How can an antibody hold a surface where charged and oily side chains lie side by side? Buried charges need partners, while hydrocarbon needs a close fit. This mostly helical site belongs to putative transient receptor potential channel 2 isoform 3 from Plagiorchiida.

Target, possibly a single domain: MDPATQDDEDTKPTASESSLSVPATNGKKSQVTGPEELPSMFENTHFFIHKKAIPSDEERIIQRLIVAFSGTLHQYMSSDVQFVVTRSVWNEEFDTALADNANLIFVRPDWILACDEQARRVPFQKYLVVG

Starting antibody Fv: VH: QVQLQQWGAGLLKPSETLSLTCGVYGESLSFYNWSWVRQPPGKRLEWIGEIMSSGGTLYHPSLKSRVTISLDMSKNQFSLNLTSVTAADTAVYFCAREDLQLKLSDAPWGQGTLVTVSS VL: DIQMTQSPSFVSASVGDRVTITCRASQGVKYVLAWYQQKPGKAPKLVIYAVVKLASGVPSRFSGSGSGTEFTLTISSLQPEDFATYYCQHDFTSYSFGQGTKLEIK

In silico complex, binder last:
Amino acid sequence: MDPATQDDEDTKPTASESSLSVPATNGKKSQVTGPEELPSMFENTHFFIHKKAIPSDEERIIQRLIVAFSGTLHQYMSSDVQFVVTRSVWNEEFDTALADNANLIFVRPDWILACDEQARRVPFQKYLVVG
Amino acid sequence: QVQLQQWGAGLLKPSETLSLTCGVYGESLSFYNWSWVRQPPGKRLEWIGEIMSSGGTLYHPSLKSRVTISLDMSKNQFSLNLTSVTAADTAVYFCAREDLQLKLSDAPWGQGTLVTVSS
Amino acid sequence: DIQMTQSPSFVSASVGDRVTITCRASQGVKYVLAWYQQKPGKAPKLVIYAVVKLASGVPSRFSGSGSGTEFTLTISSLQPEDFATYYCQHDFTSYSFGQGTKLEIK
Repeated sequence: MDPATQDDEDTKPTASESSLSVPATNGKKSQVTGPEELPSMFENTHFFIHKKAIPSDEERIIQRLIVAFSGTLHQYMSSDVQFVVTRSVWNEEFDTALADNANLIFVRPDWILACDEQARRVPFQKYLVVG
Repeated sequence: QVQLQQWGAGLLKPSETLSLTCGVYGESLSFYNWSWVRQPPGKRLEWIGEIMSSGGTLYHPSLKSRVTISLDMSKNQFSLNLTSVTAADTAVYFCAREDLQLKLSDAPWGQGTLVTVSS
Repeated sequence: DIQMTQSPSFVSASVGDRVTITCRASQGVKYVLAWYQQKPGKAPKLVIYAVVKLASGVPSRFSGSGSGTEFTLTISSLQPEDFATYYCQHDFTSYSFGQGTKLEIK
């Protein structure tokens, strides 16, 4: 995953900011009305939630945030998954998953929560789950 | 094609336990989260709770002392129990798949069960 | 808990009309707001999620918008099959539906 590029992306948001009543434009898309990158911060980013140690209410919150920020949430592990969201400590299941997909990045849910709180994609490295 | 069918007794007396079952066809329970929603006649929808594929549950705070949602993996069914019913629990009850990524307009819901609590 | 209040309570409109329905939240709901369509005797169907995103299978005449605590559902050219009751929902840290807007075709 390319955290530096995606964490500081300044591209136009795809949704309106809540504090602005916005305008007609004449076919130019200069409308930047929301928090930076919030509606699109996970565009083209693929997640799988490893649910075992995640409280039920937090699982629901994380799922909604991923979808709201244009992320793709996979119901099954697959070769397209980039981030595995987990509160488990490193274990054999993760070793097996890496053997099948060496590009997986394991992060705590706190990363998603931090992205929401800061209204941008923050670097994930602080939230890594490592063996 | 995923389909949900629900069943259970539709007429209850006060203080009884409401018990509804939702059968899931065409998909395994283990891949999704599952919810119950109710709608009192002429009123808004009310979320009751959901059960995660892991077996964890989440309930609306106003109902959580009376509600239990359970999975039966061997029958591919999930259920709703609501204890100590009163007339305020009269509603159409729906089961549904929590459809996080598909976001389909025709996401699977059960057909609805009218539960009437007599006085 | 967050309360969702819809307006108007009902709309009477003709085929081809543009219809806008408003939903107000008692406090901010981030980008986690959905719209559902429900016909009598049927389960609700998702129309819009995440404020602006069209659910799969929903015609492009439906759109959502919103900022702050105010959100709208718009049907750009009303069709006979759009007769229904519409609910907004905040389904995030609370589980609130609006009271509904009944759309009647003249």

All structures are computed, and every effect on binding is a prediction from an interface score, with no experiment behind it. Numbering is sequential along each chain. Antibody residues are marked heavy or light, and unmarked residues are the target's. The incumbent is the best design so far.

## Mutant 1

Q: How does heavy Y32H + light Y95F compare with the start?

A: It is inferior by the score. In CDR-H1, heavy Tyr32 rests against Gln75, which the smaller histidine only grazes. In CDR-L3, light Phe95 keeps the tyrosine's packing with Arg60, but the pose shifts and heavy Asn33 loses hydrogen bonds to Lys51 and Glu59. Either change could be responsible.

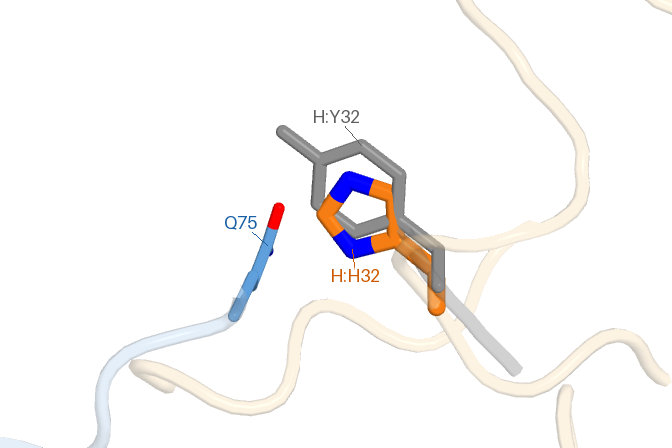
Heavy Y32H near Gln75, with the old side chain gray, the new orange and target residues blue. The close-ups each come from a single predicted structure, whose polar contacts are dashed; the text counts only contacts that most of the models share.

## Mutant 2

Q: What follows from heavy Q101F + light K53L?

A: The score rates it inferior. In CDR-H3, heavy 101 leaves Leu73 for Arg64. In CDR-L2, leucine cannot reproduce light Lys53's hydrogen bonds to Ser70 and the Val67 backbone, which may contribute to the antibody docking differently.

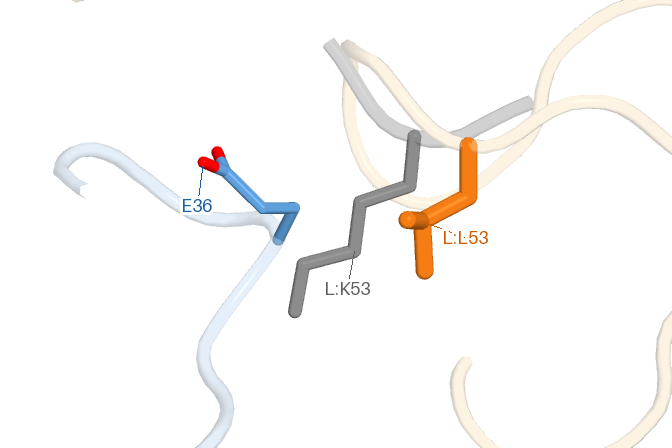
Light K53L with Glu36.

## Mutant 3

Q: How does heavy G56H + light D91S fare?

A: By the score, it is inferior. In a new pose, heavy His56 of CDR-H2 reaches Lys51 and hydrogen-bonds to Glu59. Light Asp91's salt bridges to Arg60 and Arg64 give way to backbone hydrogen bonds alone, probably leaving those charges less well compensated.

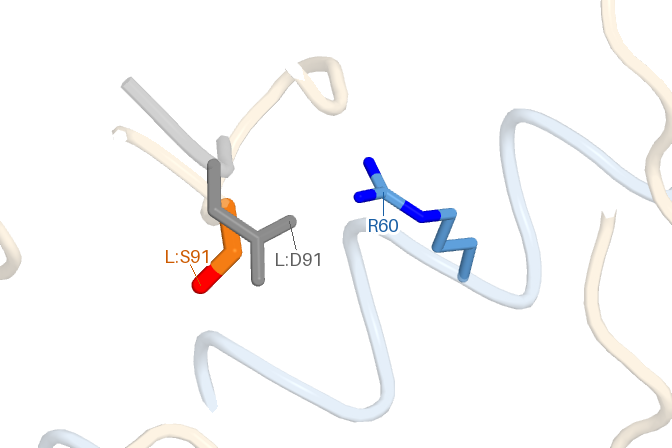
Light D91S with Arg60.

## Mutant 4

Q: What about heavy S53D + L100M?

A: It scores about level with the incumbent, which stays. Heavy 53 turns its hydrogen bond with Lys51 into a salt bridge, while heavy 100 trades packing against Arg64 for glancing contacts. Gain and loss may cancel.

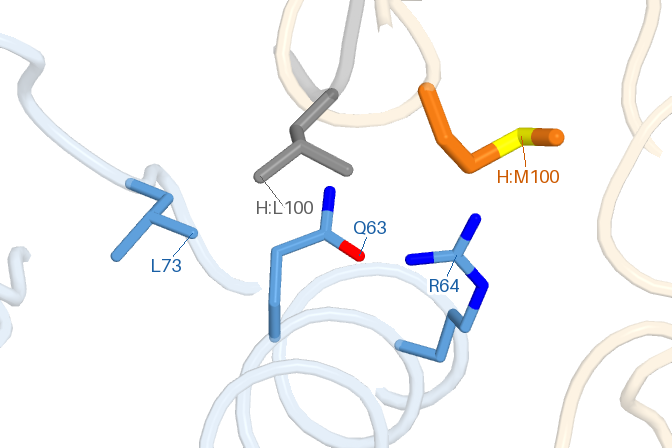
Heavy L100M with Gln63, Arg64 and Leu73.

## Mutant 5

Q: Where does heavy S53D + light Y95E stand?

A: This pair is inferior by the score. Both acids form salt bridges, heavy Asp53 with Lys51 and light Glu95 with Arg60. However, Arg60 loses the tyrosine ring, and heavy Asn33 its hydrogen bonds. Charge pairing apparently fails to repay these losses.

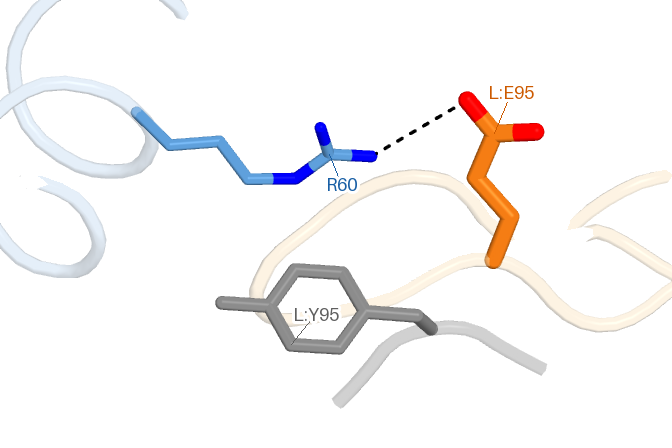
Light Y95E with Arg60.

## Mutant 6

Q: And light K53T + Y95E?

A: The score finds it inferior. Light Glu95 again replaces ring packing with a salt bridge to Arg60. Light Thr53, presumably too short, loses the lysine's hydrogen bonds to Val67 and Ser70.

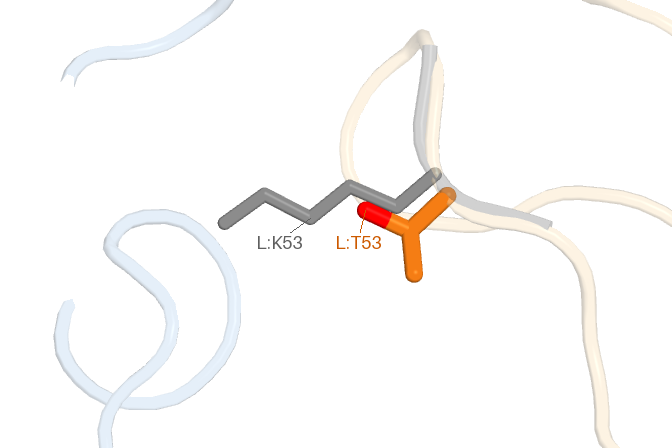
Light K53T, with no target residue near enough to draw.

## Mutant 7

Q: What does light V32L + F92Y do?

A: It is superior by the score and becomes the incumbent. In CDR-L1, light Leu32 lies against Arg64, as valine does. In CDR-L3, light Phe92 packs with Ile61, Arg64 and Leu65, whereas tyrosine hydrogen-bonds to Asp116. Its hydroxyl plausibly suits that acidic neighbour, though neither change is tested alone.

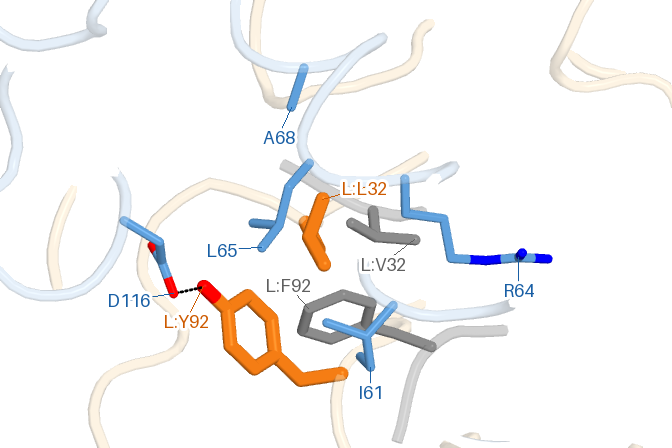
Light V32L + F92Y with Ile61, Arg64, Leu65, Ala68 and Asp116.

## Mutant 8

Q: How does heavy D99P + light Y95I compare with the new incumbent?

A: It is far inferior by the score. Heavy Asp99 has no lasting target contact, and proline merely brushes Arg64. Light Ile95 still meets Arg60, but light-chain packing at Val67 and Ala68 is lost. Proline may distort CDR-H3, although the changed residues' own contacts do not explain so large a drop.

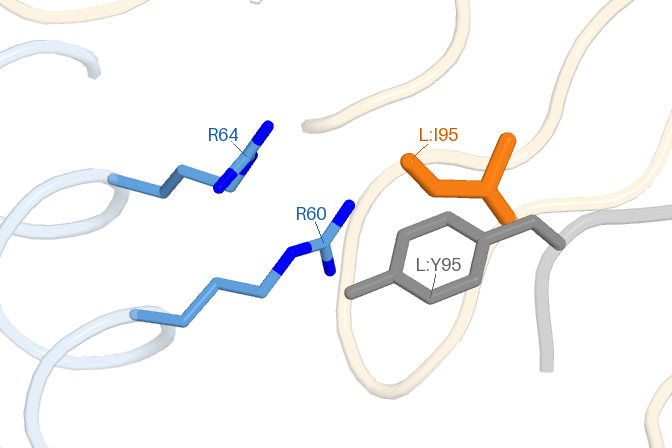
Light Y95I with Arg60 and Arg64.

## Mutant 9

Q: What comes of heavy M52L + light Y31F?

A: Superior by the score, it takes over as incumbent. In CDR-H2, heavy Leu52 keeps methionine's contacts with Ser56 and Glu59. In CDR-L1, light 31 retains Phe69 and exchanges Leu38 for Pro39 and Ala119, a nonpolar patch that may prefer a ring without a hydroxyl. Heavy Glu50 also gains a salt bridge to Arg64. The credit belongs to the pair.

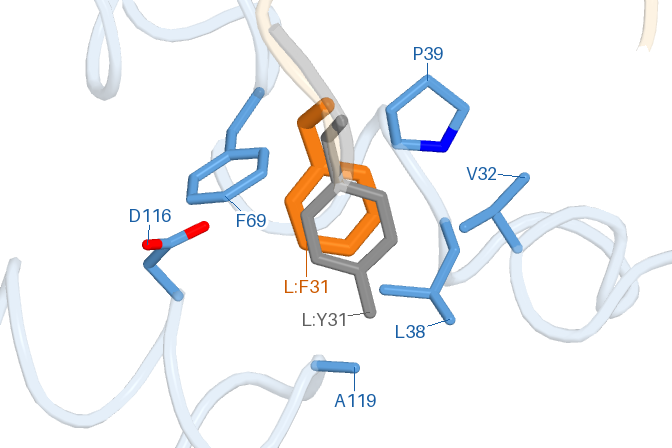
Light Y31F with Leu38, Pro39, Phe69 and Ala119.

## Mutant 10

Q: How does light A50F + Y95Q perform?

A: By the score, it is far inferior. In CDR-L2, light Phe50 extends alanine's Ala68 contact to Leu38 and Val67. Light Gln95 hardly reaches Arg60 and lacks tyrosine's hydrogen bond to Arg64, which also loses heavy Glu50. Extra hydrophobic contact seems a poor exchange for engaging the arginines.

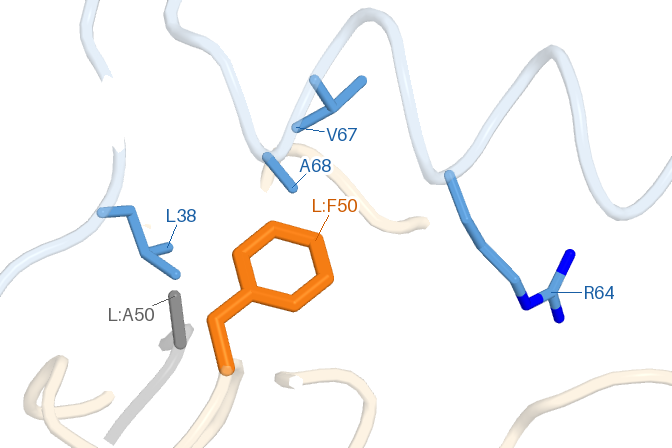
Light A50F with Leu38, Arg64, Val67 and Ala68.

## Mutant 11

Q: What is the result of heavy G56L + L100V?

A: The mutant is inferior by the score. Heavy Leu56 packs against Ser56, which glycine only skims, and heavy 100 moves from Gln63 to Arg64. Light Tyr92 loses its backbone hydrogen bond to Arg60, but the contacts offer no clear cause.

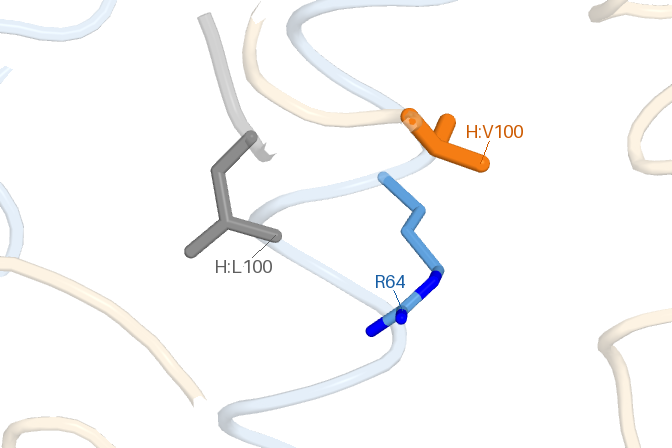
Heavy L100V with Arg64.

## Mutant 12

Q: Where does heavy L58V + light V52S land?

A: The score is essentially unchanged, and the incumbent stays. In CDR-H2, heavy Val58 covers Ser56, Asp57 and Arg60 just as leucine does. In CDR-L2, light 52 goes from no stable contact to grazing Leu38. Both positions appear to tolerate these smaller residues.

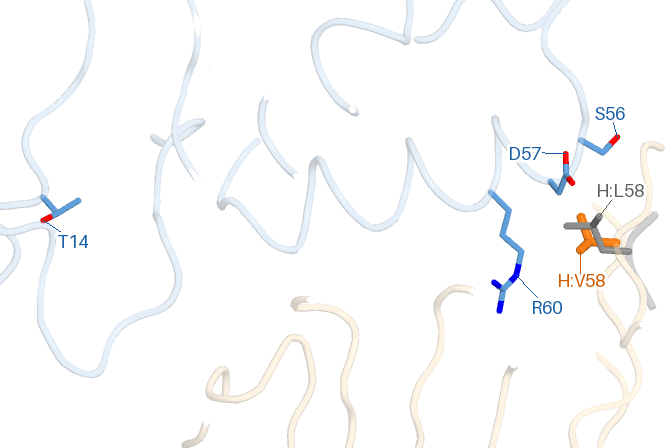
Heavy L58V with Ser56, Asp57 and Arg60.

## Mutant 13

Q: What happens with heavy L52N + light Y49T?

A: The score judges it far inferior. Heavy Asn52 replaces packing against Ser56 and Glu59 with a hydrogen bond to Glu59, while framework position light 49 remains at the fringe of Val67. The antibody adopts another pose, perhaps because both changes remove supporting bulk.

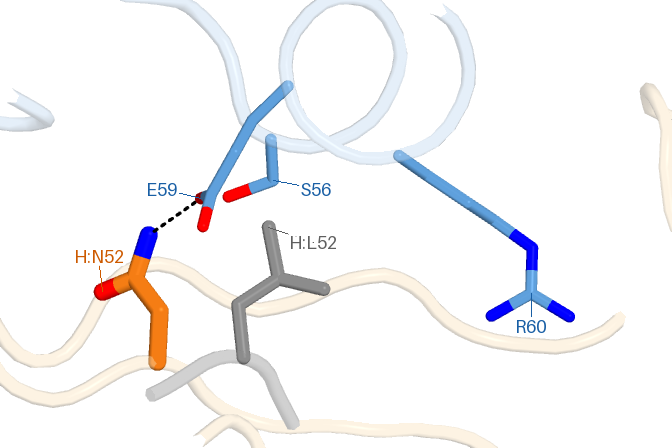
Heavy L52N with Ser56, Glu59 and Arg60.

## Mutant 14

Q: How does light F31Y + Y95W do?

A: It proves inferior by the score. Light Tyr31 gains Leu38 but gives up Phe69 and Ala119. Light Trp95, though aromatic, scarcely meets Arg60 and lacks the hydrogen bond to Arg64, suggesting that ring shape matters.

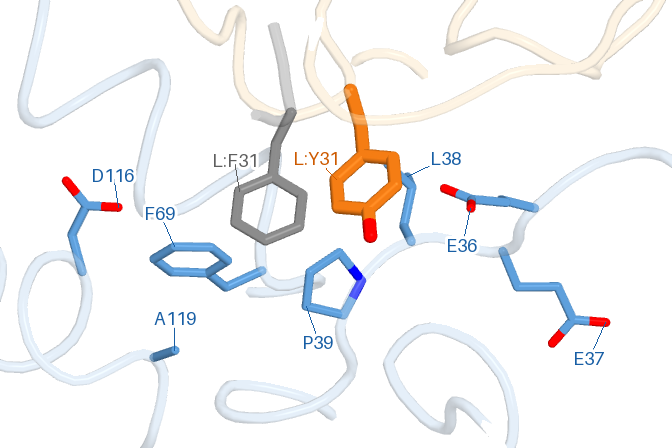
Light F31Y with Leu38, Pro39, Phe69 and Ala119.

## Mutant 15

Q: What does heavy F31Y + light A50L yield?

A: The result is inferior by the score. Heavy 31, in CDR-H1, stays against Tyr76, and light 50 against Ala68. Added bulk may drive the accompanying shift, which separates light Phe31 from Phe69 and Ala119 and breaks heavy Glu50's salt bridge to Arg64.

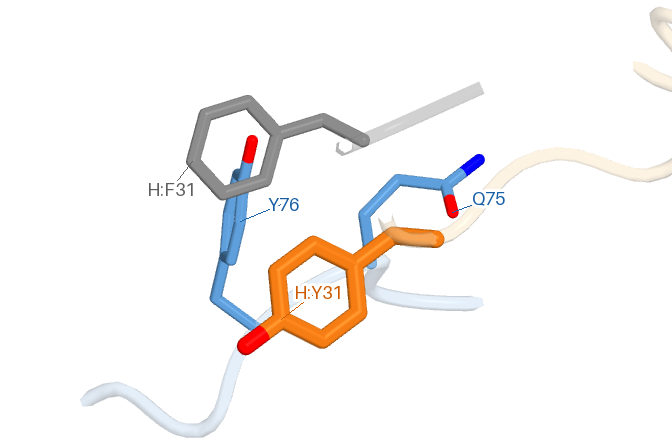
Heavy F31Y with Gln75 and Tyr76.

## What the target wants

Mutant 9 is the overall best, carrying heavy M52L + light Y31F + light V32L + light F92Y. It is far superior to the start by the score, and its interface is predicted with moderate confidence.

Final sequence: VH: QVQLQQWGAGLLKPSETLSLTCGVYGESLSFYNWSWVRQPPGKRLEWIGEILSSGGTLYHPSLKSRVTISLDMSKNQFSLNLTSVTAADTAVYFCAREDLQLKLSDAPWGQGTLVTVSS VL: DIQMTQSPSFVSASVGDRVTITCRASQGVKFLLAWYQQKPGKAPKLVIYAVVKLASGVPSRFSGSGSGTEFTLTISSLQPEDFATYYCQHDYTSYSFGQGTKLEIK

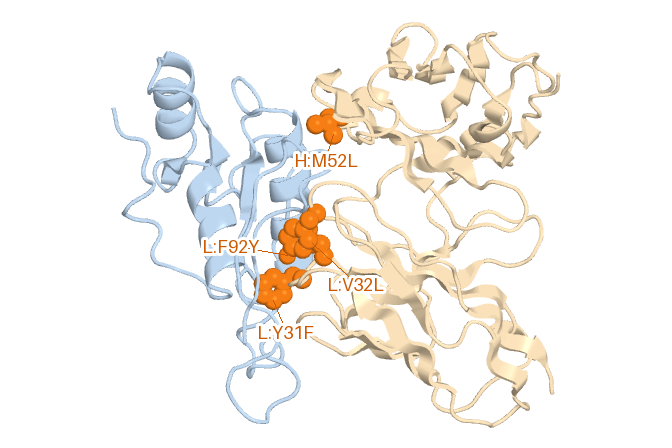
The final complex, with the target pale blue, the antibody pale orange and the changed side chains as orange spheres.

The predictions favor surrounding Arg60 and Arg64 with acids (heavy Glu50, heavy Glu98 and light Asp91) and with light Tyr95, which offers both a ring and a hydroxyl. Every mutant replacing that tyrosine is inferior, though each carries a second change.

Around this core, they favor light Phe31 on the Pro39, Phe69 and Ala119 patch, light Leu32 against Ile61 and Leu65, and light Tyr92 hydrogen-bonded to Asp116. They also favor aliphatic residues at heavy 52 and 58, and a long hydrogen-bond donor at light 53.

As far as paired changes can show, the predictions discourage bulk at light 50, proline at heavy 99, and trading established packing at heavy 52 or light 95 for a new polar contact.